# Fitting an antibody to the surface of RsfS

How does an antibody cover a surface where oily and aromatic side chains lie among acids and exposed backbone? Burying the former is favorable, but polar groups need new partners when they lose their water. This site on the ribosomal silencing factor RsfS, from Pseudomonadota, poses that problem across strands, loops and helices.

Target sequence: MNTDQITAAVVEAIEDIKGQDIVVLDVSAQSSLFERMVIASADSTRQTKAIAHNVQEKLKEAGIPDQGIEGLASGEWVLLDLGSVIVHVMQPAVRQYYNLEALWSAAADQRSRRQSEA

Starting antibody Fv: VH: EVQLVESGGGLVQPGRSLRLSCTASGFTFSKRNMDWVRQAPGKGLEWVAEIRSVTLLYHTEYAESVKGRFTISRDDSKSIVYLQMNSLRTEDTALYYCTREFSSDDDFPPRHAMDVWGKGTTVTVSS VL: DIQMTQSPSSVSASVGDRVTITCRASQSISNRLNWYQQKPGKAPKLLIYKASSLHSGVPSRFSGSGSGTDFTLTISSLQPEDFASYFCQQAGQAPFTFGGGTKVEME

Predicted starting complex, target first:
């Protein structure tokens, strides 16, 4: 599976458990380690964990075992490493506080400006 | 096994610049948040800066006393954290520690606890 | 910035004593408080994270409590190796400020 296919499978697995506000970011310009970041919200710690487990299971069935999972103890923010795709499932308050989308947008703008000047 | 080795300290005049380096080994560097903490002679600890891992998009935070003058950065391919210190002042005189943030399933979201410390590198700002 | 008020600044104690150190945050930080020990000439060592969770390898005589603004580190029976300086650090929001420190010294 290529990165686009992995991303699509991740989004579908998040939707299966009613994950909300799904955002897909292209981070290949900011990182040599992965290409996509998928961010979603969950209404409860139980739902956060259920979404993360479903993504893990669906991608494992498709031949993409995860390389690590963090945050399952609390369920406030679960991070799943699928190699070229990183998945964040977050409580809304945690997501707003860390605001990864804004940080990515600022970094992407800065990197694009430098590439144009080179 | 796990090590953090700081370098680049020295004696400099006020208004000058200095760049500290911290070489990390024995762990997966790219997935860990890193900090600088300083301690003036005979004084307490002062948190200086944080740079988060690639999975947290390299977000940086600074102490108010250094904001606009210091820049934390990292090179994951070399496992190095940097602290670029510009417009140095005498109150920046301290032992500068490189630190690694503790990581476990229980420490996510990050708790910003520093579990590995280097021996530090001394910066003396004097005219 | 969240200010951390740590008290006392020093305490004289004997081996076997119960020692209590407090930190007060200028605003609520939930349970986001860490404790460190520092011996002269050495780098600090993490003792407790998340207010009450003991870091690996730290003796059970150390305990932490509190939430919100008021936090306590307790050494239930002071040992000779516990004479050191102790620092709290808030992790509720950047900048992640340290308390002023408490020196525990031999009476």
């Amino acid at each position: 599976m290529n990165t686009d296919q992995i991303t699509a499978a991740v989004v579908e697995a998040i939707e299966d458990i009613k994950g909300q506000d799904i955002v897909v970011l292209d981070v290949s310009a900011q990182s040599s380690l992965f290409e996509r970041m998928v961010i979603a919200s969950a209404d409860s710690t139980r739902q956060t964990k259920a979404i993360a487990h479903n993504v893990q299971e669906k991608l494992k069935e498709a031949g993409i075992p995860d390389q690590g999972i963090e945050g399952l103890a609390s369920g406030e923010w679960v991070l799943l490493d699928l190699g070229s795709v990183i998945v964040h499932v977050m409580q809304p308050a945690v997501r707003q506080y860390y605001n990864l989308e804004a940080l990515w947008s600022a970094a992407a703008d800065q990197r694009s400006r430098r590439q144009s000047e080179a | 096994e796990v090590q953090l080795v700081e370098s680049g300290g020295g004696l400099v005049q006020p208004g000058r610049s200095l760049r500290l380096s911290c070489t990390a080994s024995g762990f997966t560097f790219s997935k860990r948040n890193m900090d600088w903490v300083r301690q003036a002679p005979g004084k307490g600890l002062e948190w200086v800066a944080e740079i988060r891992s690639v999975t947290l998009l390299y977000h940086t935070e600074y102490a108010e006393s250094v904001k606009g003058r210091f820049t934390i950065s990292r090179d994951d391919s070399k496992s190095i954290v940097y602290l670029q210190m510009n417009s140095l002042r005498t109150e920046d005189t301290a032992l500068y520690y490189c630190t690694r943030e503790f990581s476990s399933d229980d420490d996510f979201p990050p708790r910003h606890a520093m579990d590995v410390w280097g021996k530090g590198t001394t910066v003396t700002v004097s005219s | 910035d969240i200010q951390m008020t740590q008290s006392p600044s020093s305490v004289s104690a004997s081996v076997g004593d119960r020692v209590t150190i407090t930190c007060r945050a200028s605003q609520s930080i939930s349970n986001r408080l860490n404790w460190y020990q520092q011996k002269p000439g050495k780098a600090p060592k993490l003792l407790i994270y998340k207010a009450s969770s003991l870091h690996s390898g730290v003796p059970s005589r150390f305990s932490g409590s509190g939430s919100g603004t008021d936090f306590t580190l307790t050494i239930s029976s002071l040992q000779p190796e516990d004479f050191a300086s102790y620092f709290c650090q808030q992790a509720g929001q950047a900048p992640f400020t340290f308390g002023g420190g408490t020196k525990v010294e031999m009476e």

All structures and binding outcomes here come from computation rather than measurement. Antibody residues are marked heavy or light and numbered sequentially along each chain. Each variant is compared with the reference, the best design so far.

## Heavy CDR-H2 and the third loops

Problem: What do heavy Arg52Ile/Leu57Ile, both in CDR-H2, do?

Solution: Predicted binding is weaker, and the start remains the reference. Heavy Arg52 lies against target Tyr98, and heavy Leu57 against target Val27, Met37 and Leu100. The variant has no reliable placement. Isoleucine branches closer to the backbone than leucine and may fit this patch poorly, but either substitution could be responsible.

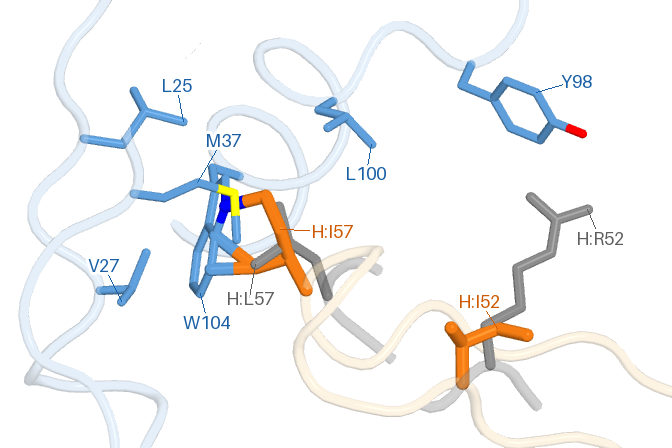
Heavy Arg52Ile/Leu57Ile, with old side chains gray, new ones orange and target residues, including Val27, Met37 and Tyr98, blue. In every panel, a dashed line is a polar contact in that particular model; some don't hold up in repeat predictions, and the text doesn't count them.

Problem: How does heavy Asp105Lys in CDR-H3 fare with light Ala91Gly in CDR-L3?

Solution: The pair is predicted to be neutral and is not kept. Heavy Asp105 hydrogen-bonds to the backbone of target Gly71, Leu72 and Ala73. Lysine instead bonds to Gly71 through its own backbone, which may help the loop tolerate the reversed charge. Light position 91 makes no lasting contact either way.

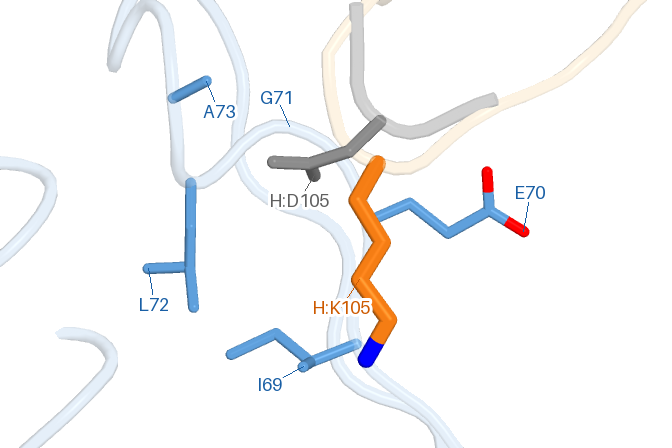
Heavy Asp105Lys beside target Gly71, Leu72 and Ala73.

Problem: What happens with heavy Leu57Asn alone?

Solution: It is predicted to be deleterious, so the reference stands. The model cannot settle on a bound arrangement. Asparagine is close to leucine in size but polar, and probably suits the oily target Val27, Met37 and Leu100 poorly.

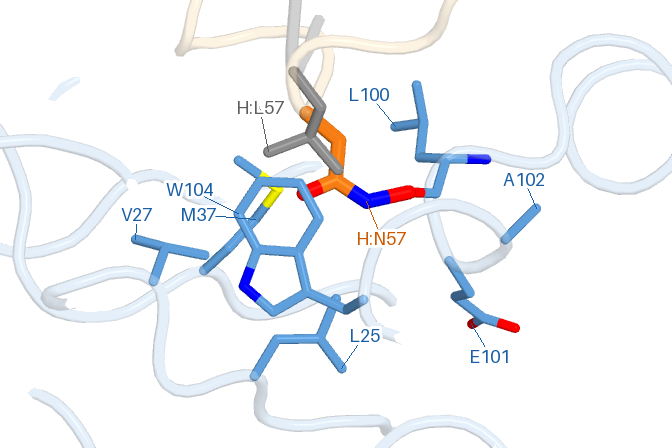
Heavy Leu57Asn near target Val27, Met37 and Leu100.

Problem: And heavy Leu57Asn/Pro109Ile, which also changes CDR-H3?

Solution: This variant scores far below the reference and is dropped, with no dependable structure. Heavy Pro109 rests against target Glu76, Trp77, Val94 and Tyr98. The loss exceeds that from Leu57Asn alone, suggesting that proline contributes through its ring's fit or its stiffening of the loop.

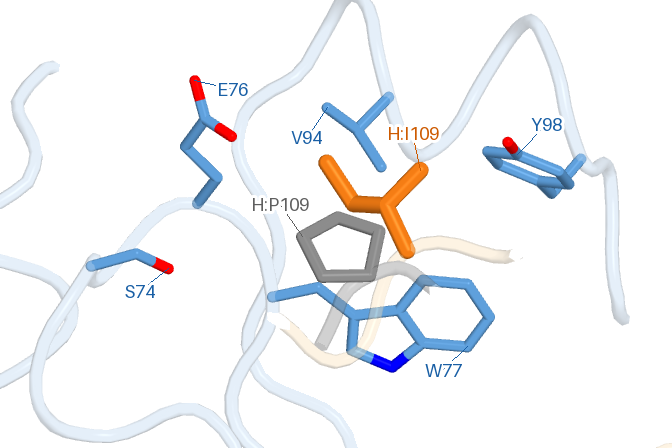
Heavy Pro109Ile among target Glu76, Trp77, Val94 and Tyr98.

## The rim and the positions behind it

Problem: What follows from heavy Val54Ala in CDR-H2 with light Gly92Trp in CDR-L3?

Solution: The pair is expected to enhance affinity and becomes the reference. Heavy Val54 presses on target Phe34, whereas alanine only grazes Ser31, Leu33 and Phe34. Light position 92 goes from brushing target Tyr97 to forming a backbone hydrogen bond with it. That bond may outweigh the lost packing, though neither substitution is tested alone.

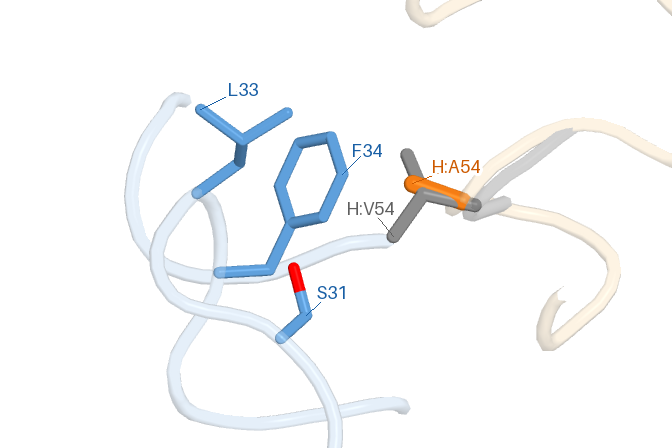
Heavy Val54Ala beside target Ser31, Leu33 and Phe34.

Problem: What is the effect of heavy Asn33Phe in CDR-H1?

Solution: It scores below the reference and is set aside. Neither side chain steadily touches the target, so the effect is probably indirect. Heavy Lys31 loses its salt bridge to target Asp81, heavy Thr55 its backbone bond to target His88, and heavy Leu57 its contact with target Leu100. New interactions, heavy His112 with target Tyr98 and light Arg32 with target Glu76, apparently do not compensate.

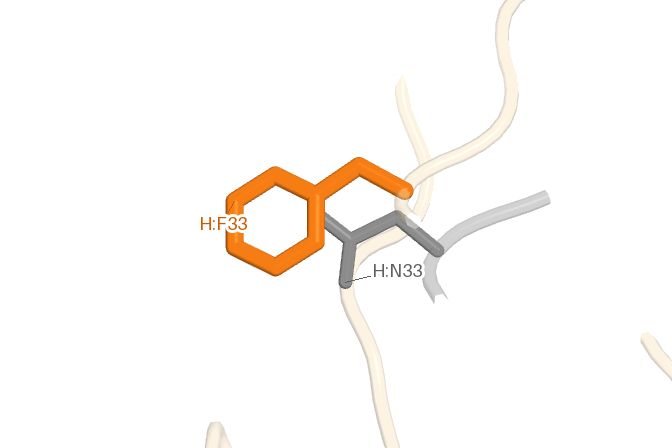
Heavy Asn33Phe, with no target residue near enough to draw.

## Across the target's strands and their surroundings

Problem: How does heavy Leu57Asn/Ser104Glu, spanning CDR-H2 and CDR-H3, compare?

Solution: Predicted binding is much weaker, and the reference stays. Heavy Leu57 now nestles against target Met37, Leu100, Leu103 and Trp104, while heavy Ser104 has no stable partner. The variant cannot be placed reliably. Losing the leucine is a likely cause, although glutamate may add to the cost.

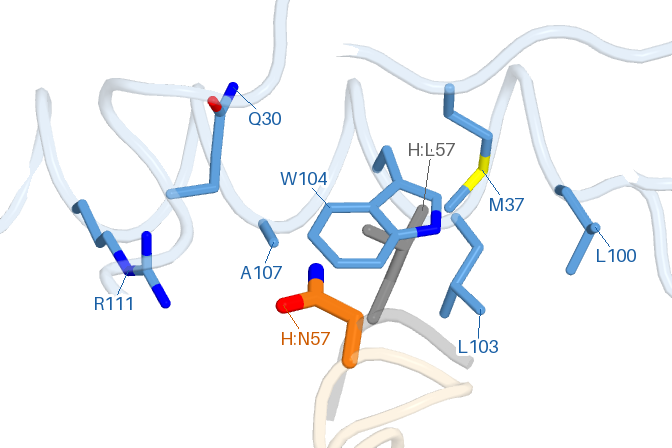
Heavy Leu57Asn near target Met37, Leu100, Leu103 and Trp104.

Problem: What about two aspartates, heavy Leu56Asp in CDR-H2 and light Trp92Asp?

Solution: They are predicted to be very damaging and are discarded. In the reference, heavy Leu56 leans on target Trp77, and light Trp92 has its backbone bond to target Tyr97. No trustworthy complex emerges for the variant. Burying a charge against tryptophan is plausibly costly, but the two effects cannot be separated.

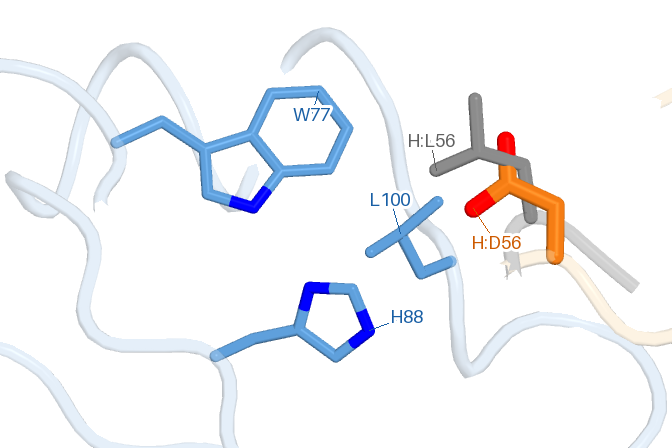
Heavy Leu56Asp beside target Trp77, His88 and Leu100.

Problem: Where do heavy Thr55Leu/Phe108Thr and light Trp92Phe leave the design?

Solution: It scores about level with the reference, which is retained. In CDR-H2, heavy Leu55 preserves threonine's packing with target Leu79 and Ile86 and its backbone bond to His88. In CDR-H3, heavy Phe108 covers target Gly71, Trp77 and Leu79; threonine keeps Trp77 and hydrogen-bonds to Ser74. Light Phe92 merely skims target Tyr97, and heavy Asp105 loses its bond to target Gly71. The new polar contact may offset some of these losses.

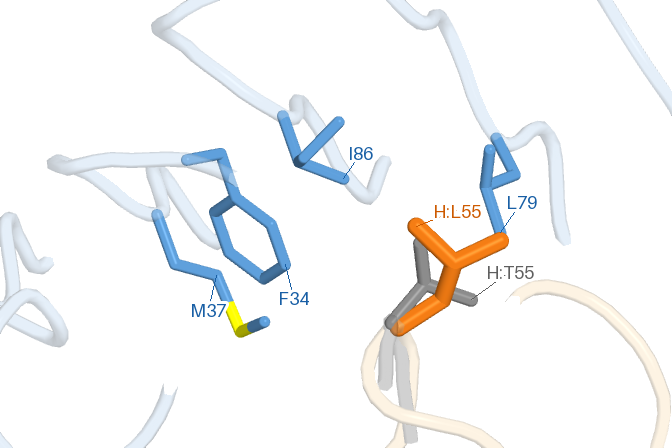
Heavy Thr55Leu near target Phe34, Met37, Leu79 and Ile86.

Problem: What comes of heavy Arg52Asp/Thr55Ala/Asp106Ser?

Solution: The set is predicted to be tolerated, without a gain, and is not carried forward. Heavy position 52 only brushes target Tyr98 with either charge. Heavy Ala55 gives up target Leu79 and Ile86 but keeps the backbone bond to His88, which needs no particular side chain. Heavy position 106 in CDR-H3 stays peripheral, grazing target Ala73 and now Ser74.

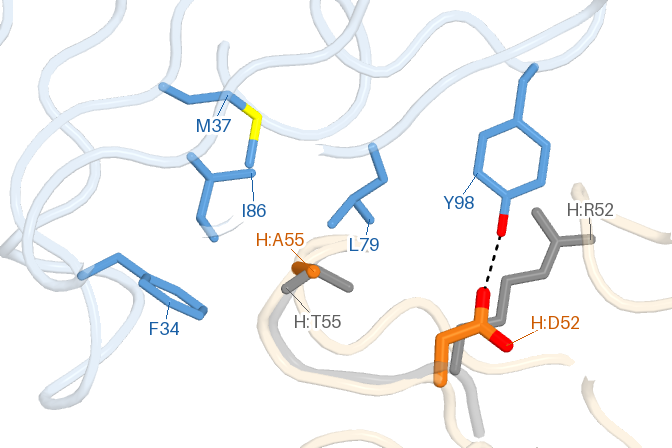
Heavy Arg52Asp/Thr55Ala with target Leu79, Ile86 and Tyr98.

## Around the target's helical tyrosines

Problem: What results from heavy Asn33Phe/Ser104Asp with light Trp92Gly?

Solution: This variant scores far above the reference and replaces it. Neither heavy position holds a steady contact before or after, and light Gly92 loses the backbone bond to target Tyr97. The antibody shifts, however. Heavy Lys31 trades its salt bridge with target Asp81 for packing against Glu70, heavy Arg52 hydrogen-bonds to the backbone of target Tyr98, and heavy Leu57 exchanges target Leu100 and Trp104 for Phe34. This reseating may explain the gain. Heavy Asn33Phe is unfavorable alone, so the credit belongs to the combination.

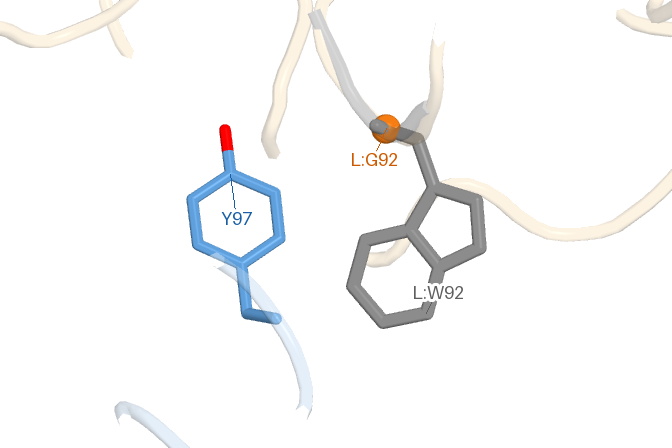
Light Trp92Gly beside target Tyr97, with the old antibody superimposed on the new pose.

Problem: How does the design respond to heavy Arg52Met/His112Leu with light Arg32Trp?

Solution: These are expected to reduce affinity greatly, and none is kept. In the reference, heavy Arg52 bonds to the backbone of target Tyr98, heavy His112 in CDR-H3 lies against target Tyr97 and Tyr98, and light Arg32 in CDR-L1 against Tyr97. The variant's placement is uncertain. All three replacements are more hydrophobic, suggesting that this region prefers partners that combine packing with polarity.

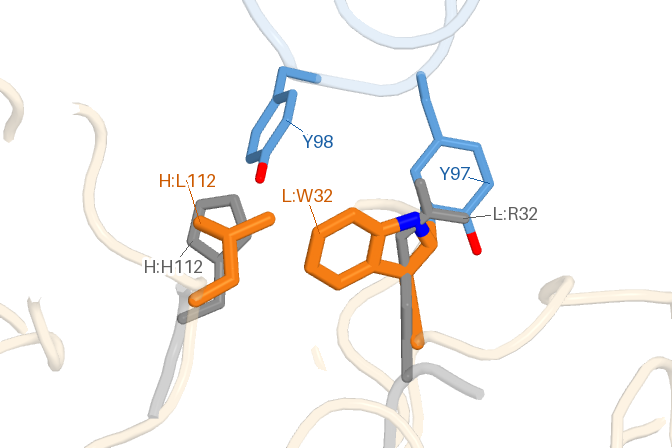
Heavy His112Leu and light Arg32Trp beside target Tyr97 and Tyr98.

## The CDR-H2 turn and the light-chain edge

Problem: What does an added methyl group, heavy Ser53Thr, do?

Solution: It is predicted to be beneficial and joins the reference. Neither residue engages the target steadily, and heavy Leu57 loses contact with target Leu103, so the contacts do not explain the gain. Threonine's branching might steady the loop.

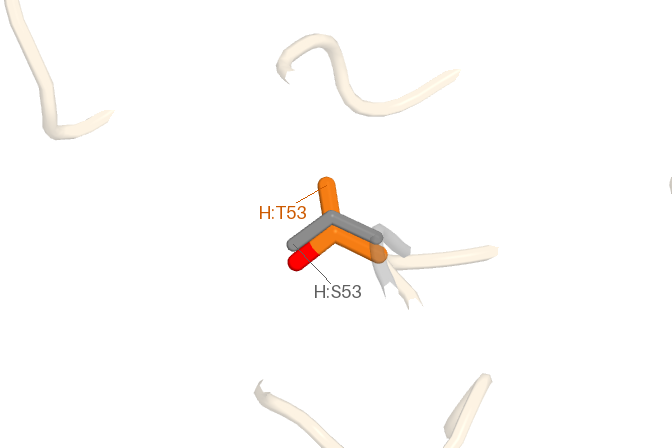
Heavy Ser53Thr, with no target residue within drawing range.

Problem: What happens with heavy Ala54Trp and light Gly92Lys?

Solution: Predicted binding is stronger, and both are carried forward. Where heavy Ala54 hardly reaches target Leu33 and Phe34, tryptophan lies against both and extends to Asp81 and Ile86, linking loop and strands. Light position 92 only grazes target Tyr97 as either residue. The broad indole ring is the likelier contributor, though it is not isolated.

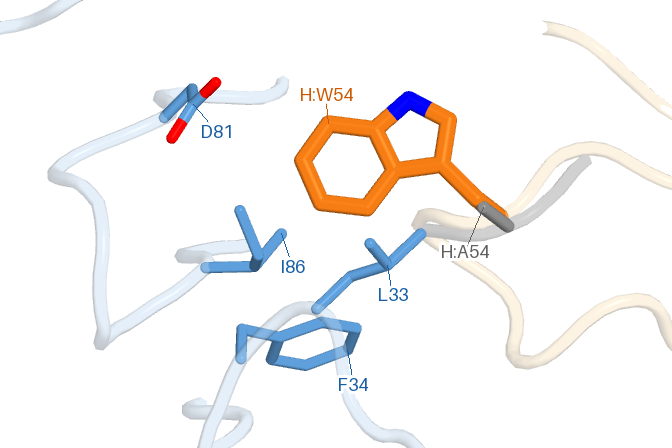
Heavy Ala54Trp with target Leu33, Phe34, Asp81 and Ile86.

## The whole interface

This last variant is the best overall, scoring far above the start with a confidently modelled interface. It carries heavy Asn33Phe/Ser53Thr/Val54Trp/Ser104Asp and light Gly92Lys.

Final design: VH: EVQLVESGGGLVQPGRSLRLSCTASGFTFSKRFMDWVRQAPGKGLEWVAEIRTWTLLYHTEYAESVKGRFTISRDDSKSIVYLQMNSLRTEDTALYYCTREFSDDDDFPPRHAMDVWGKGTTVTVSS VL: DIQMTQSPSSVSASVGDRVTITCRASQSISNRLNWYQQKPGKAPKLLIYKASSLHSGVPSRFSGSGSGTDFTLTISSLQPEDFASYFCQQAKQAPFTFGGGTKVEME

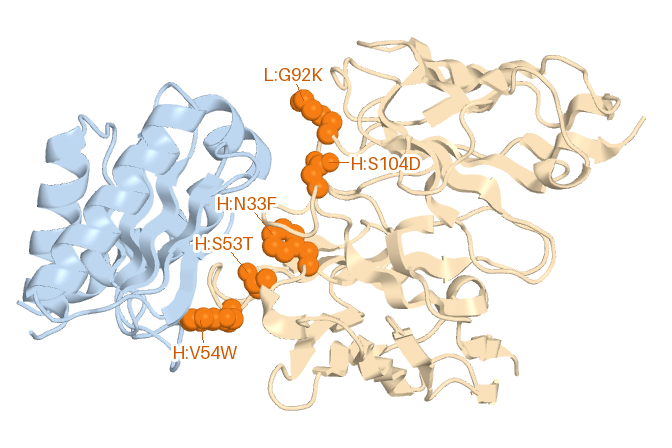
The final complex, with the target pale blue, the antibody pale orange and side chains that differ from the start as orange spheres.

The predictions favor a hydrophobic center built from the heavy chain. Its Leu57 covers target Val27, Phe34 and Met37, and heavy Trp54 extends that coverage, while heavy Leu56, Phe108 and Pro109 gather around target Trp77. Heavy position 55 bonds to target His88 through its backbone and accepts threonine, leucine or alanine in the combinations tried; heavy position 108 likewise accommodates threonine.

Around this center, they favor polar partners. Heavy Asp107 bonds to the backbone of target Gly71 through Ala73, and heavy Arg111 pairs with target Glu76, although neither is varied here. Heavy Arg52, heavy His112 and light Arg32 meet the target's tyrosines.

They disfavor asparagine at heavy position 57, and combinations that put a charge at heavy position 56, replace heavy Pro109 or make the tyrosines' partners hydrophobic together. Positions with little direct contact, such as heavy 33, 53 and 104, are best judged in the context of the whole design, since they may shape the loops or change how the antibody sits.